# Designing a Minibinder for Proteasome Assembly Chaperone 4

A lone tryptophan sits among the strands of proteasome assembly chaperone 4, at the site facing our 71-residue helical binder. Nothing here has been assayed: all structures and binding effects are a model's predictions.

Target sequence: MEEKQRRERIQGGSPRHAPEGAATPGISLHDFSGRAGEQLAHFHVMRLRDSLFLWVGAEPALRSLAVAMCSPHDSIPVSTSLLGDASDTTSNSLAQRLAKKTKKQVFVSYNLPNTDSSFMLHIENRIKEEMKAFPEKF

Starting binder: MSDEEIKKALKKLREYREKLKKKDPETYEKALKNNKDNLKLFKEFFEIEFPKDNKKLRKEVEELVKELEKE

Co-folded model of the target and the binder:
């Protein structure tokens, strides 16, 4: 009857991109890629309300897995490596940094063979750029 | 891939949860809720990104999910 009723899905003036709301509360899936040197890396981000899962790799794998979370009382995250070689701390370090940045429980699975610190800086910069561009996906 | 690696992972997960609980019980409760949500995420990720014919990865994910459901 009234035109106002049929606009229930339009909110805040301008639904420029997605009429269903760009960040559906709850679950979000986001995929992106980037080059670090000559390596093409694929990134899969799965966001829930209070948790985040990040997978980084080139081929399907679960070579390592780590988890981290901050408490509101301490800036140092609690974390552990769940899977992977004990000498490889890459997933754990990335999980800690992302947990500090997002204030969520973060799982990271890093699956590229290169763990050099300079290479990892490129990986982290690509993630930060995506967080700036699409903050609602994180 | 081995049973030993899975046992170590579960022990580390329990130790992680105990550290959270000692530091802040509310953070611990959030982490428990997030583990259930993470099972859902892992199942979705597994079904979308890793096809059935990757038997090693499938087994590792299935065992981890199975043990997380017990915790």
């Amino acid at each position: 009857m009234e035109e106002k009723q049929r606009r229930e899905r339009i909110q805040g003036g301008s639904p420029r991109h997605a009429p269903e709301g760009a960040a559906t509360p709850g679950i979000s899936l986001h995929d992106f890629s980037g080059r670090a040197g000559e390596q093409l890396a694929h990134f899969h981000v799965m966001r829930l309300r209070d948790s985040l899962f990040l997978w980084v790799g080139a081929e399907p794998a679960l070579r390592s897995l780590a988890v981290a979370m901050c408490s509101p009382h301490d800036s140092i995250p609690v974390s552990t490596s769940l899977l992977g070689d004990a000498s490889d701390t890459t997933s754990n370090s990335l999980a800690q940094r992302l947990a500090k940045k997002t204030k969520k429980q973060v799982f990271v699975s890093y699956n590229l063979p290169n763990t050099d610190s300079s290479f990892m800086l490129h990986i982290e910069n690509r993630i930060k750029e995506e967080m700036k561009a699409f903050p609602e996906k994180f | 891939m081995s049973d030993e690696e899975i046992k170590k992972a579960l022990k580390k997960l329990r130790e992680y949860r105990e550290k959270l609980k000692k530091k802040d019980p509310e953070t611990y409760e959030k982490a428990l809720k997030n583990n259930k949500d993470n099972l859902k995420l892992f199942k979705e990720f597994f079904e979308i990104e890793f096809p059935k014919d990757n038997k090693k990865l499938r087994k590792e994910v299935e065992e981890l999910v199975k043990e997380l459901e017990k915790e």

Every replacement is made in the binder. Each design is compared with the baseline, the best sequence up to that point.

## Design 1

Q: Binder Leu13 (helix 1) rests on the target's Leu82, and binder Leu41 (helix 2) on its Leu48. Is it true that L13I with L41E would leave binding unaffected?

A: No, predicted binding drops, and the model cannot place the binder reliably. A charge against leucine is a likely cost, though the isoleucine may contribute.

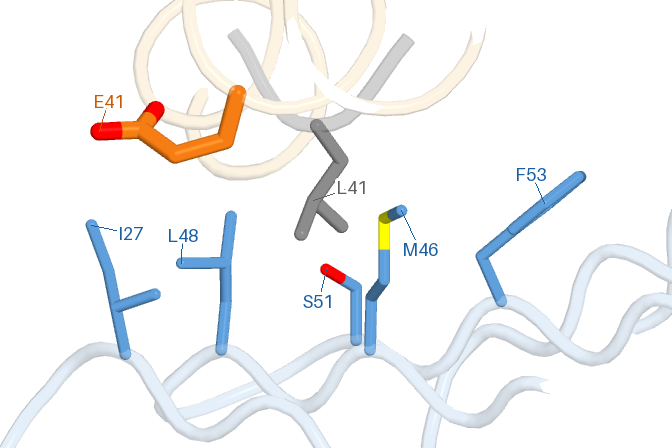
L41E, laid onto the earlier pose near target Met46, Leu48 and Phe53, with the old side chain gray, the new one orange and target residues blue. Only one of the repeated predictions is pictured each time, with dashes for its possible hydrogen bonds; a bond that most other predictions lack is treated as absent in the text.

## Design 2

Q: Binder Ala9 (helix 1) touches the target's Leu82, while binder Leu57 (helix 3) meets its Pro60, Ala61 and Leu62. Does A9E with L57M favour binding or disfavour it?

A: It strongly disfavours predicted binding, leaving no trustworthy pose. Glutamate probably suits the nonpolar Leu82 poorly, but methionine's effect cannot be separated out.

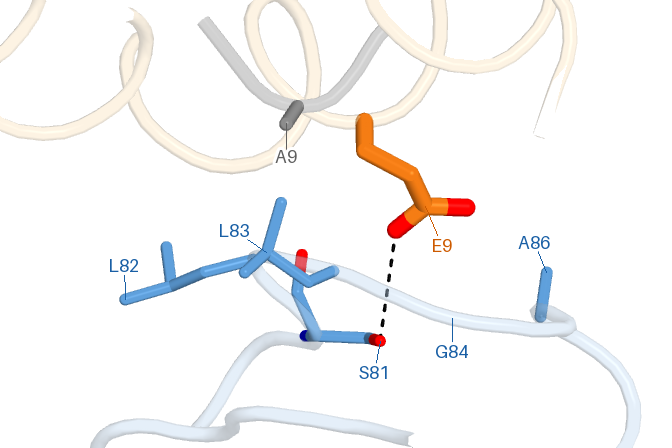
A9E beside target Ser81, Leu82 and Leu83.

## Design 3

Q: Binder Lys12 (helix 1) grazes the target's Thr80 to Leu82, and binder Asp24, in a loop, grazes its Ser71 to His73. Give a verdict on K12L with D24E: tighter, looser or the same?

A: Much looser, the model predicts, with the binder's position uncertain. Such faint starting contacts do not explain the loss.

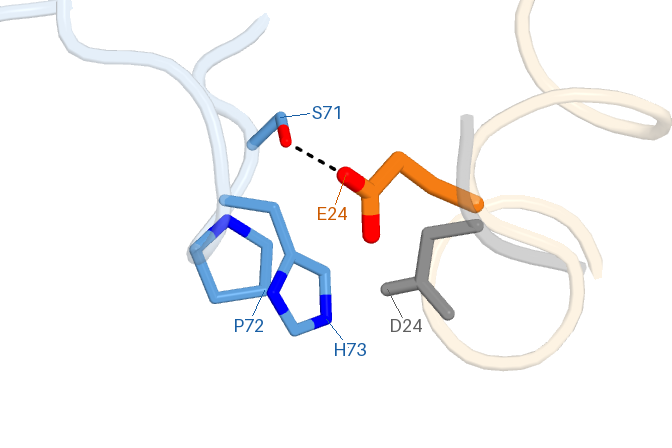
D24E beside target Ser71, Pro72 and His73.

## Design 4

Q: Consider D24F, at that same lightly touching loop position, with E44G, at a helix 2 position lacking steady target contact. Does the pair raise, lower or preserve binding?

A: It lowers computed binding. Phe24 reaches the target's Ser71, Asp74 and Val78, but binder Lys23 loses Ser71. Gly44 remains out of contact and may destabilize its helix.

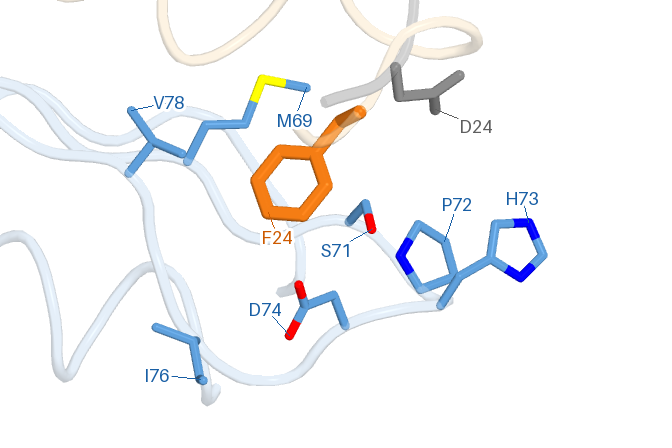
D24F among target Ser71, Asp74 and Val78.

## Design 5

Q: Binder Leu13 lies on the target's Leu82. Binder Glu49 (helix 2) lies on its His44, close to its negatively charged Asp31. Can you tell me whether L13F with E49H improves or worsens binding?

A: It improves predicted binding, and the pair becomes the baseline. Phe13 keeps Leu82 and His49 keeps His44, while binder Lys30 and Phe46 gain the target's Asp50 and Trp55, respectively. Relief of charge repulsion and a larger nonpolar surface are both plausible causes.

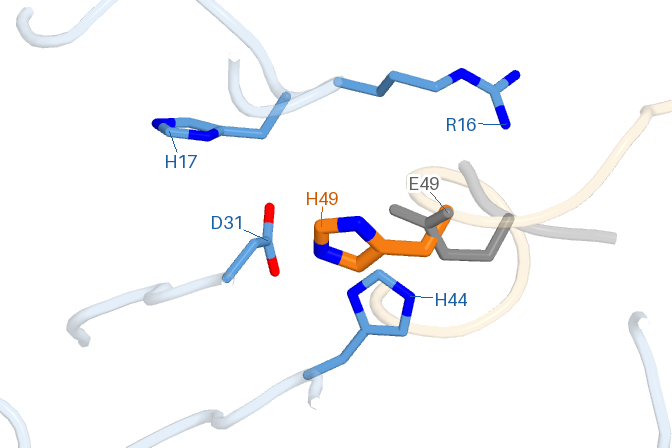
E49H near target Asp31 and His44.

## Design 6

Q: Binder Phe13 covers the target's Leu82, and binder Phe46 (helix 2) contacts its Phe53, Trp55 and Leu62. Is F13Y with F46L harmful or helpful to the complex?

A: Harmful, in the model. Tyr13 retains Leu82, but Leu46 has no lasting contact. The smaller side chain may fall short of the aromatic patch, although tyrosine's hydroxyl could also carry a cost.

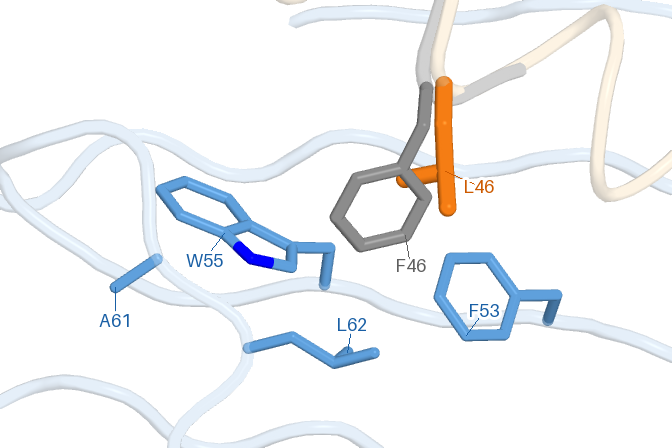
F46L near target Phe53, Trp55 and Leu62.

## Design 7

Q: Binder Lys23 (helix 1) forms a salt bridge with the target's Asp74, hydrogen-bonds to its Ile76 backbone and touches Ser71 and Val78. Is it true that K23I would leave binding unaffected?

A: Yes, predicted binding is essentially unaffected, and the baseline stays. Ile23 only brushes this region and makes neither polar bond. Those bonds may be worth little because water competes for them at the interface's edge.

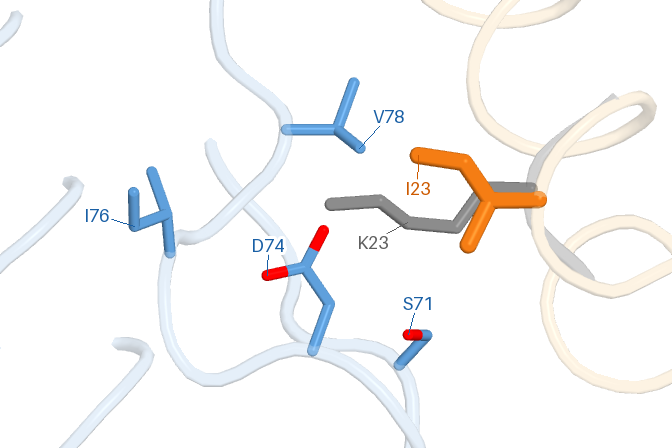
K23I near target Asp74, Ile76 and Val78.

## Design 8

Q: Binder Asn38 (helix 2) touches the target's Leu48 and hydrogen-bonds to its Ser51. Does N38F favour binding or disfavour it?

A: It strongly favours predicted binding and joins the baseline. Phe38 settles against the target's Phe107, which binder Phe13 now reaches too. Binder Asp37 and Lys40 gain the target's Leu48, while a few contacts elsewhere lapse. Burying a ring against this nonpolar strand surface probably outweighs the side-chain hydrogen bond given up.

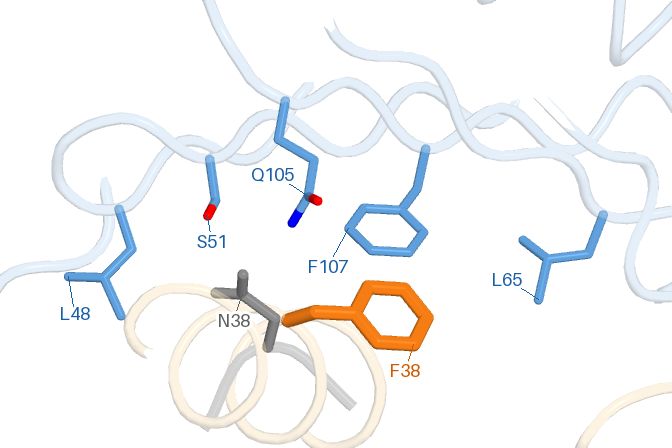
N38F among target Leu48, Ser51 and Phe107.

## Design 9

Q: Binder Asp53 sits in a loop with no persistent target contact. What is the verdict on D53Q: tighter, looser or the same?

A: About the same by prediction, so the baseline stands. Gln53 also stays clear of the target, and the contacts gained and lost elsewhere seem to balance.

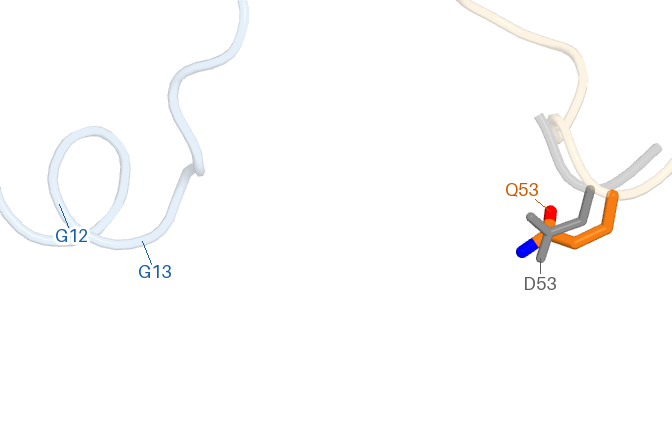
D53Q with target Gly12 and Gly13.

## Design 10

Q: Binder Lys12 skims the target's Thr80 to Leu82, and binder Leu20 (helix 1) presses on its Met69 and Val78. Consider K12R with L20D: does it raise, lower or preserve binding?

A: It sharply lowers expected binding, and no dependable pose emerges. Arginine preserves the charge at position 12, so the likelier cause is aspartate, which is costly to bury against methionine and valine.

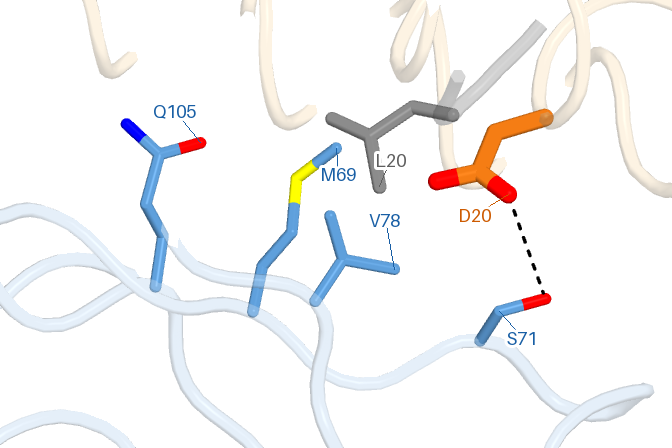
L20D near target Met69 and Val78.

## Design 11

Q: Binder Glu60 (helix 3) has no regular partner on the target. Does E60L improve or worsen binding?

A: It worsens modelled binding. Leu60 finds the target's Leu83, but the binder shifts. Among other changes, binder Ala9, Asp24 and Asp37 lose the target's Leu82, His73 and Leu48, respectively. The added nonpolar contact may come at the expense of the overall fit.

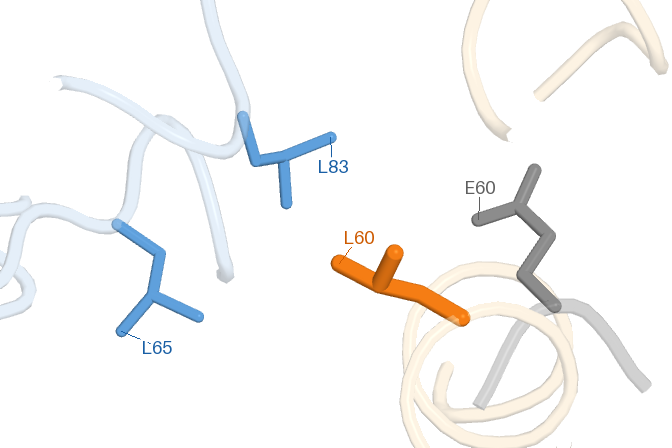
E60L near target Leu65 and Leu83, with the old binder laid onto the new pose.

## Design 12

Q: In the present baseline, binder Glu44 hydrogen-bonds to the target's Thr24 and touches its Ile27. Is E44A harmful or helpful?

A: Neither; the prediction is roughly neutral, and the baseline is unchanged. Ala44 merely grazes the target's Met46. The glutamate's contacts appear dispensable, at least when the substitute suits a helix.

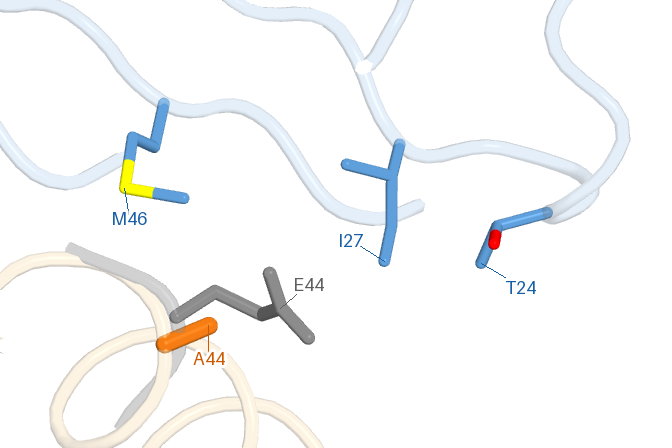
E44A near target Thr24, Ile27 and Met46.

## Design 13

Q: Binder Lys12 lightly touches the target's Thr80 to Leu82, and binder Ala31 (helix 2) lightly touches its Met69 and Gln105. Would K12R with A31G leave binding unaffected?

A: No, predicted binding rises, and both replacements enter the baseline. Arg12 hydrogen-bonds to the target's Ser81 backbone, and the Gly31 backbone to its Gln105. Binder Asn34 gains the target's Ser51 and Gln105, though some packing elsewhere is lost. Arginine's reach and a closer approach allowed by glycine could each help. Arginine's presence here also points to aspartate as the problem in Design 10.

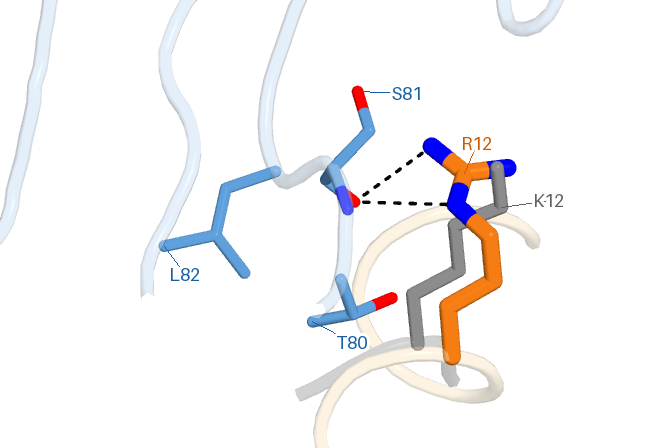
K12R beside target Thr80, Ser81 and Leu82.

## Design 14

Q: Binder Asp37 (helix 2) touches the target's Leu48 and forms a salt bridge with its Arg49. Binder Phe50, in a loop, covers its Pro60 and Ala61. Does D37E with F50L favour binding or disfavour it?

A: It heavily disfavours computed binding. Glu37 has no salt bridge here and scarcely meets Leu48, Leu50 loses steady contact, and binder Asn34 leaves the target's Ser51 and Gln105. Loss of the ring's cover may matter, but neither replacement is isolated.

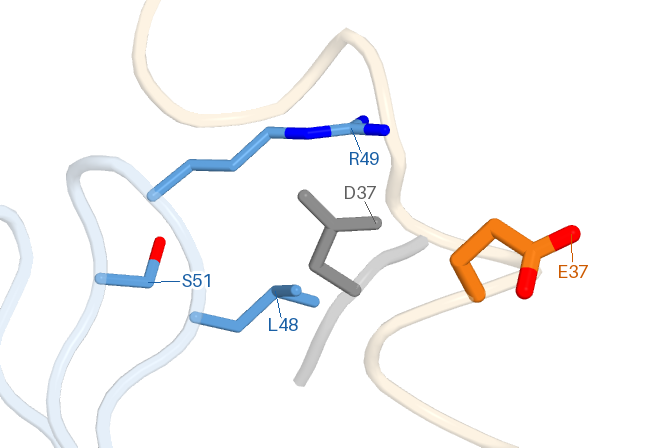
D37E near target Leu48, Arg49 and Ser51.

## Design 15

Q: Binder Met1 touches the target's Leu83. Binder Tyr16 (helix 1) spans its Val67, Ala68 and Val78 to Thr80, and hydrogen-bonds to its Gln105. Is binding tighter, looser or the same with M1P and Y16W?

A: Far looser, by prediction. Pro1 keeps Leu83. Trp16 loses Ala68 and trades the Gln105 bond for one to the Ser79 backbone. Binder Phe13, Lys19 and Leu20 each lose a contact, suggesting that the larger ring disturbs its neighbours.

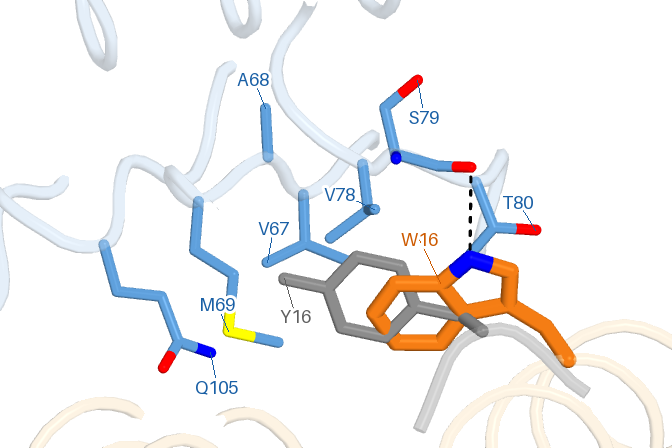
Y16W among target Val67, Val78, Ser79 and Gln105.

## Design 16

Q: Consider Y16W with D37E, altering the binder's tyrosine beside the target's Gln105 and its aspartate paired with the target's Arg49. Does this raise, lower or preserve binding?

A: It greatly lowers predicted binding. Glu37 keeps the salt bridge this time, so glutamate can make that pairing. Trp16 again bonds to Ser79 instead of Gln105, making it the likelier cause.

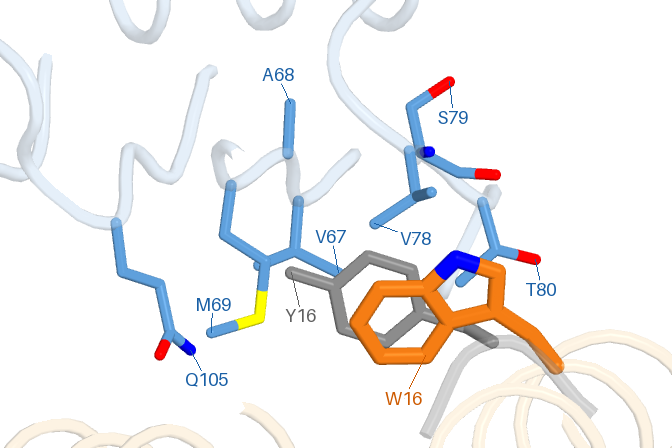
Y16W near target Met69, Ser79, Thr80 and Gln105.

## Design 17

Q: With binder Tyr16 lying across the target's Val67 and Val78 strands, can you tell me whether Y16W alone improves or worsens binding?

A: It markedly worsens predicted binding, enough to account for Designs 15 and 16. The Gln105 bond disappears, and binder Phe13, Lys19 and Leu20 lose the target's Val67, Val78 and Met69, respectively. Tyrosine seems to offer both a fitting ring size and a well-placed hydroxyl.

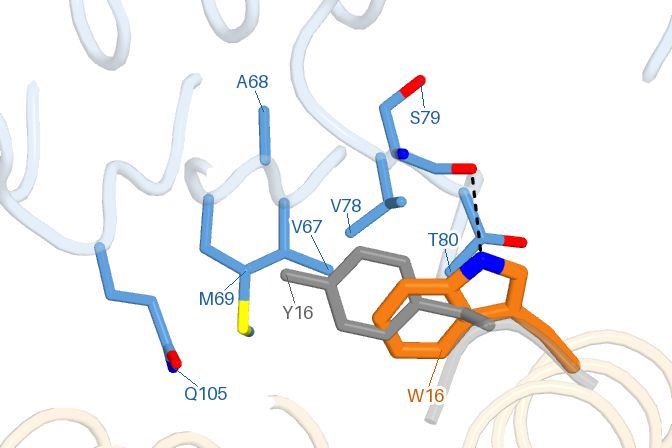
Y16W with target Val67, Ala68, Val78 and Gln105.

## Design 18

Q: Binder Tyr16 occupies that same strand surface, and binder Glu44 bonds to the target's Thr24 while touching its Ile27 and Met46. Is Y16R with E44P harmful or helpful?

A: Very harmful, the model predicts, and the pose becomes unreliable. Arginine brings charge to a largely nonpolar surface, and proline tends to break helices. Either could be responsible.

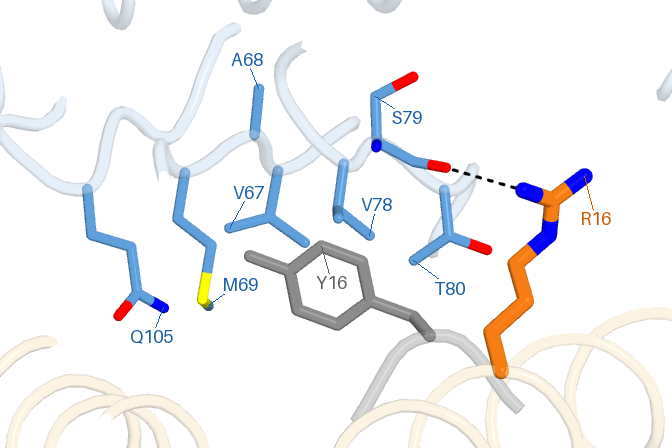
Y16R near target Val67, Val78 and Gln105.

## What the target wants

The best binder is Design 13, carrying K12R, L13F, A31G, N38F and E49H. It is predicted to bind far better than the start, with a confidently modelled interface.

Final binder: MSDEEIKKALKRFREYREKLKKKDPETYEKGLKNNKDFLKLFKEFFEIHFPKDNKKLRKEVEELVKELEKE

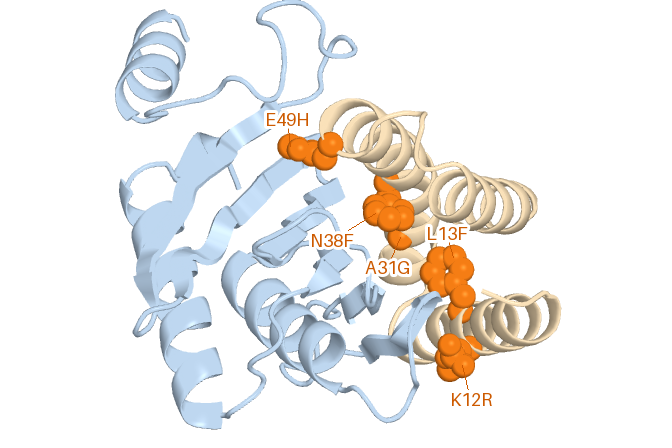
The whole final complex, with the target pale blue, the binder pale orange and side chains that differ from the start as orange spheres.

The predictions favour nonpolar packing from two helices. On binder helix 1, Tyr16 spans the target's Val67 and Val78 strands and bonds to its Gln105, flanked by binder Phe13 and Leu20. On helix 2, Phe38, the clearest single gain, meets the target's Phe53, Leu65 and Phe107. Binder Leu41, Phe42 and Phe45 extend the cover across the target's Met46, Leu48, Phe53 and Trp55, and binder Phe50 caps its Pro60 and Ala61.

Around this core, the model favours binder Arg12, Gly31 and an uncharged residue at 49, although each is supported only as part of a pair. Binder positions 23, 44 and 53 tolerate isoleucine, alanine and glutamine, respectively.

The predictions argue directly against tryptophan at binder position 16 and leucine at 60. With less certainty, since these come from paired replacements, they discourage acids at 9, 20 and 41, arginine at 16, leucine at 46 or 50, and glycine or proline at 44.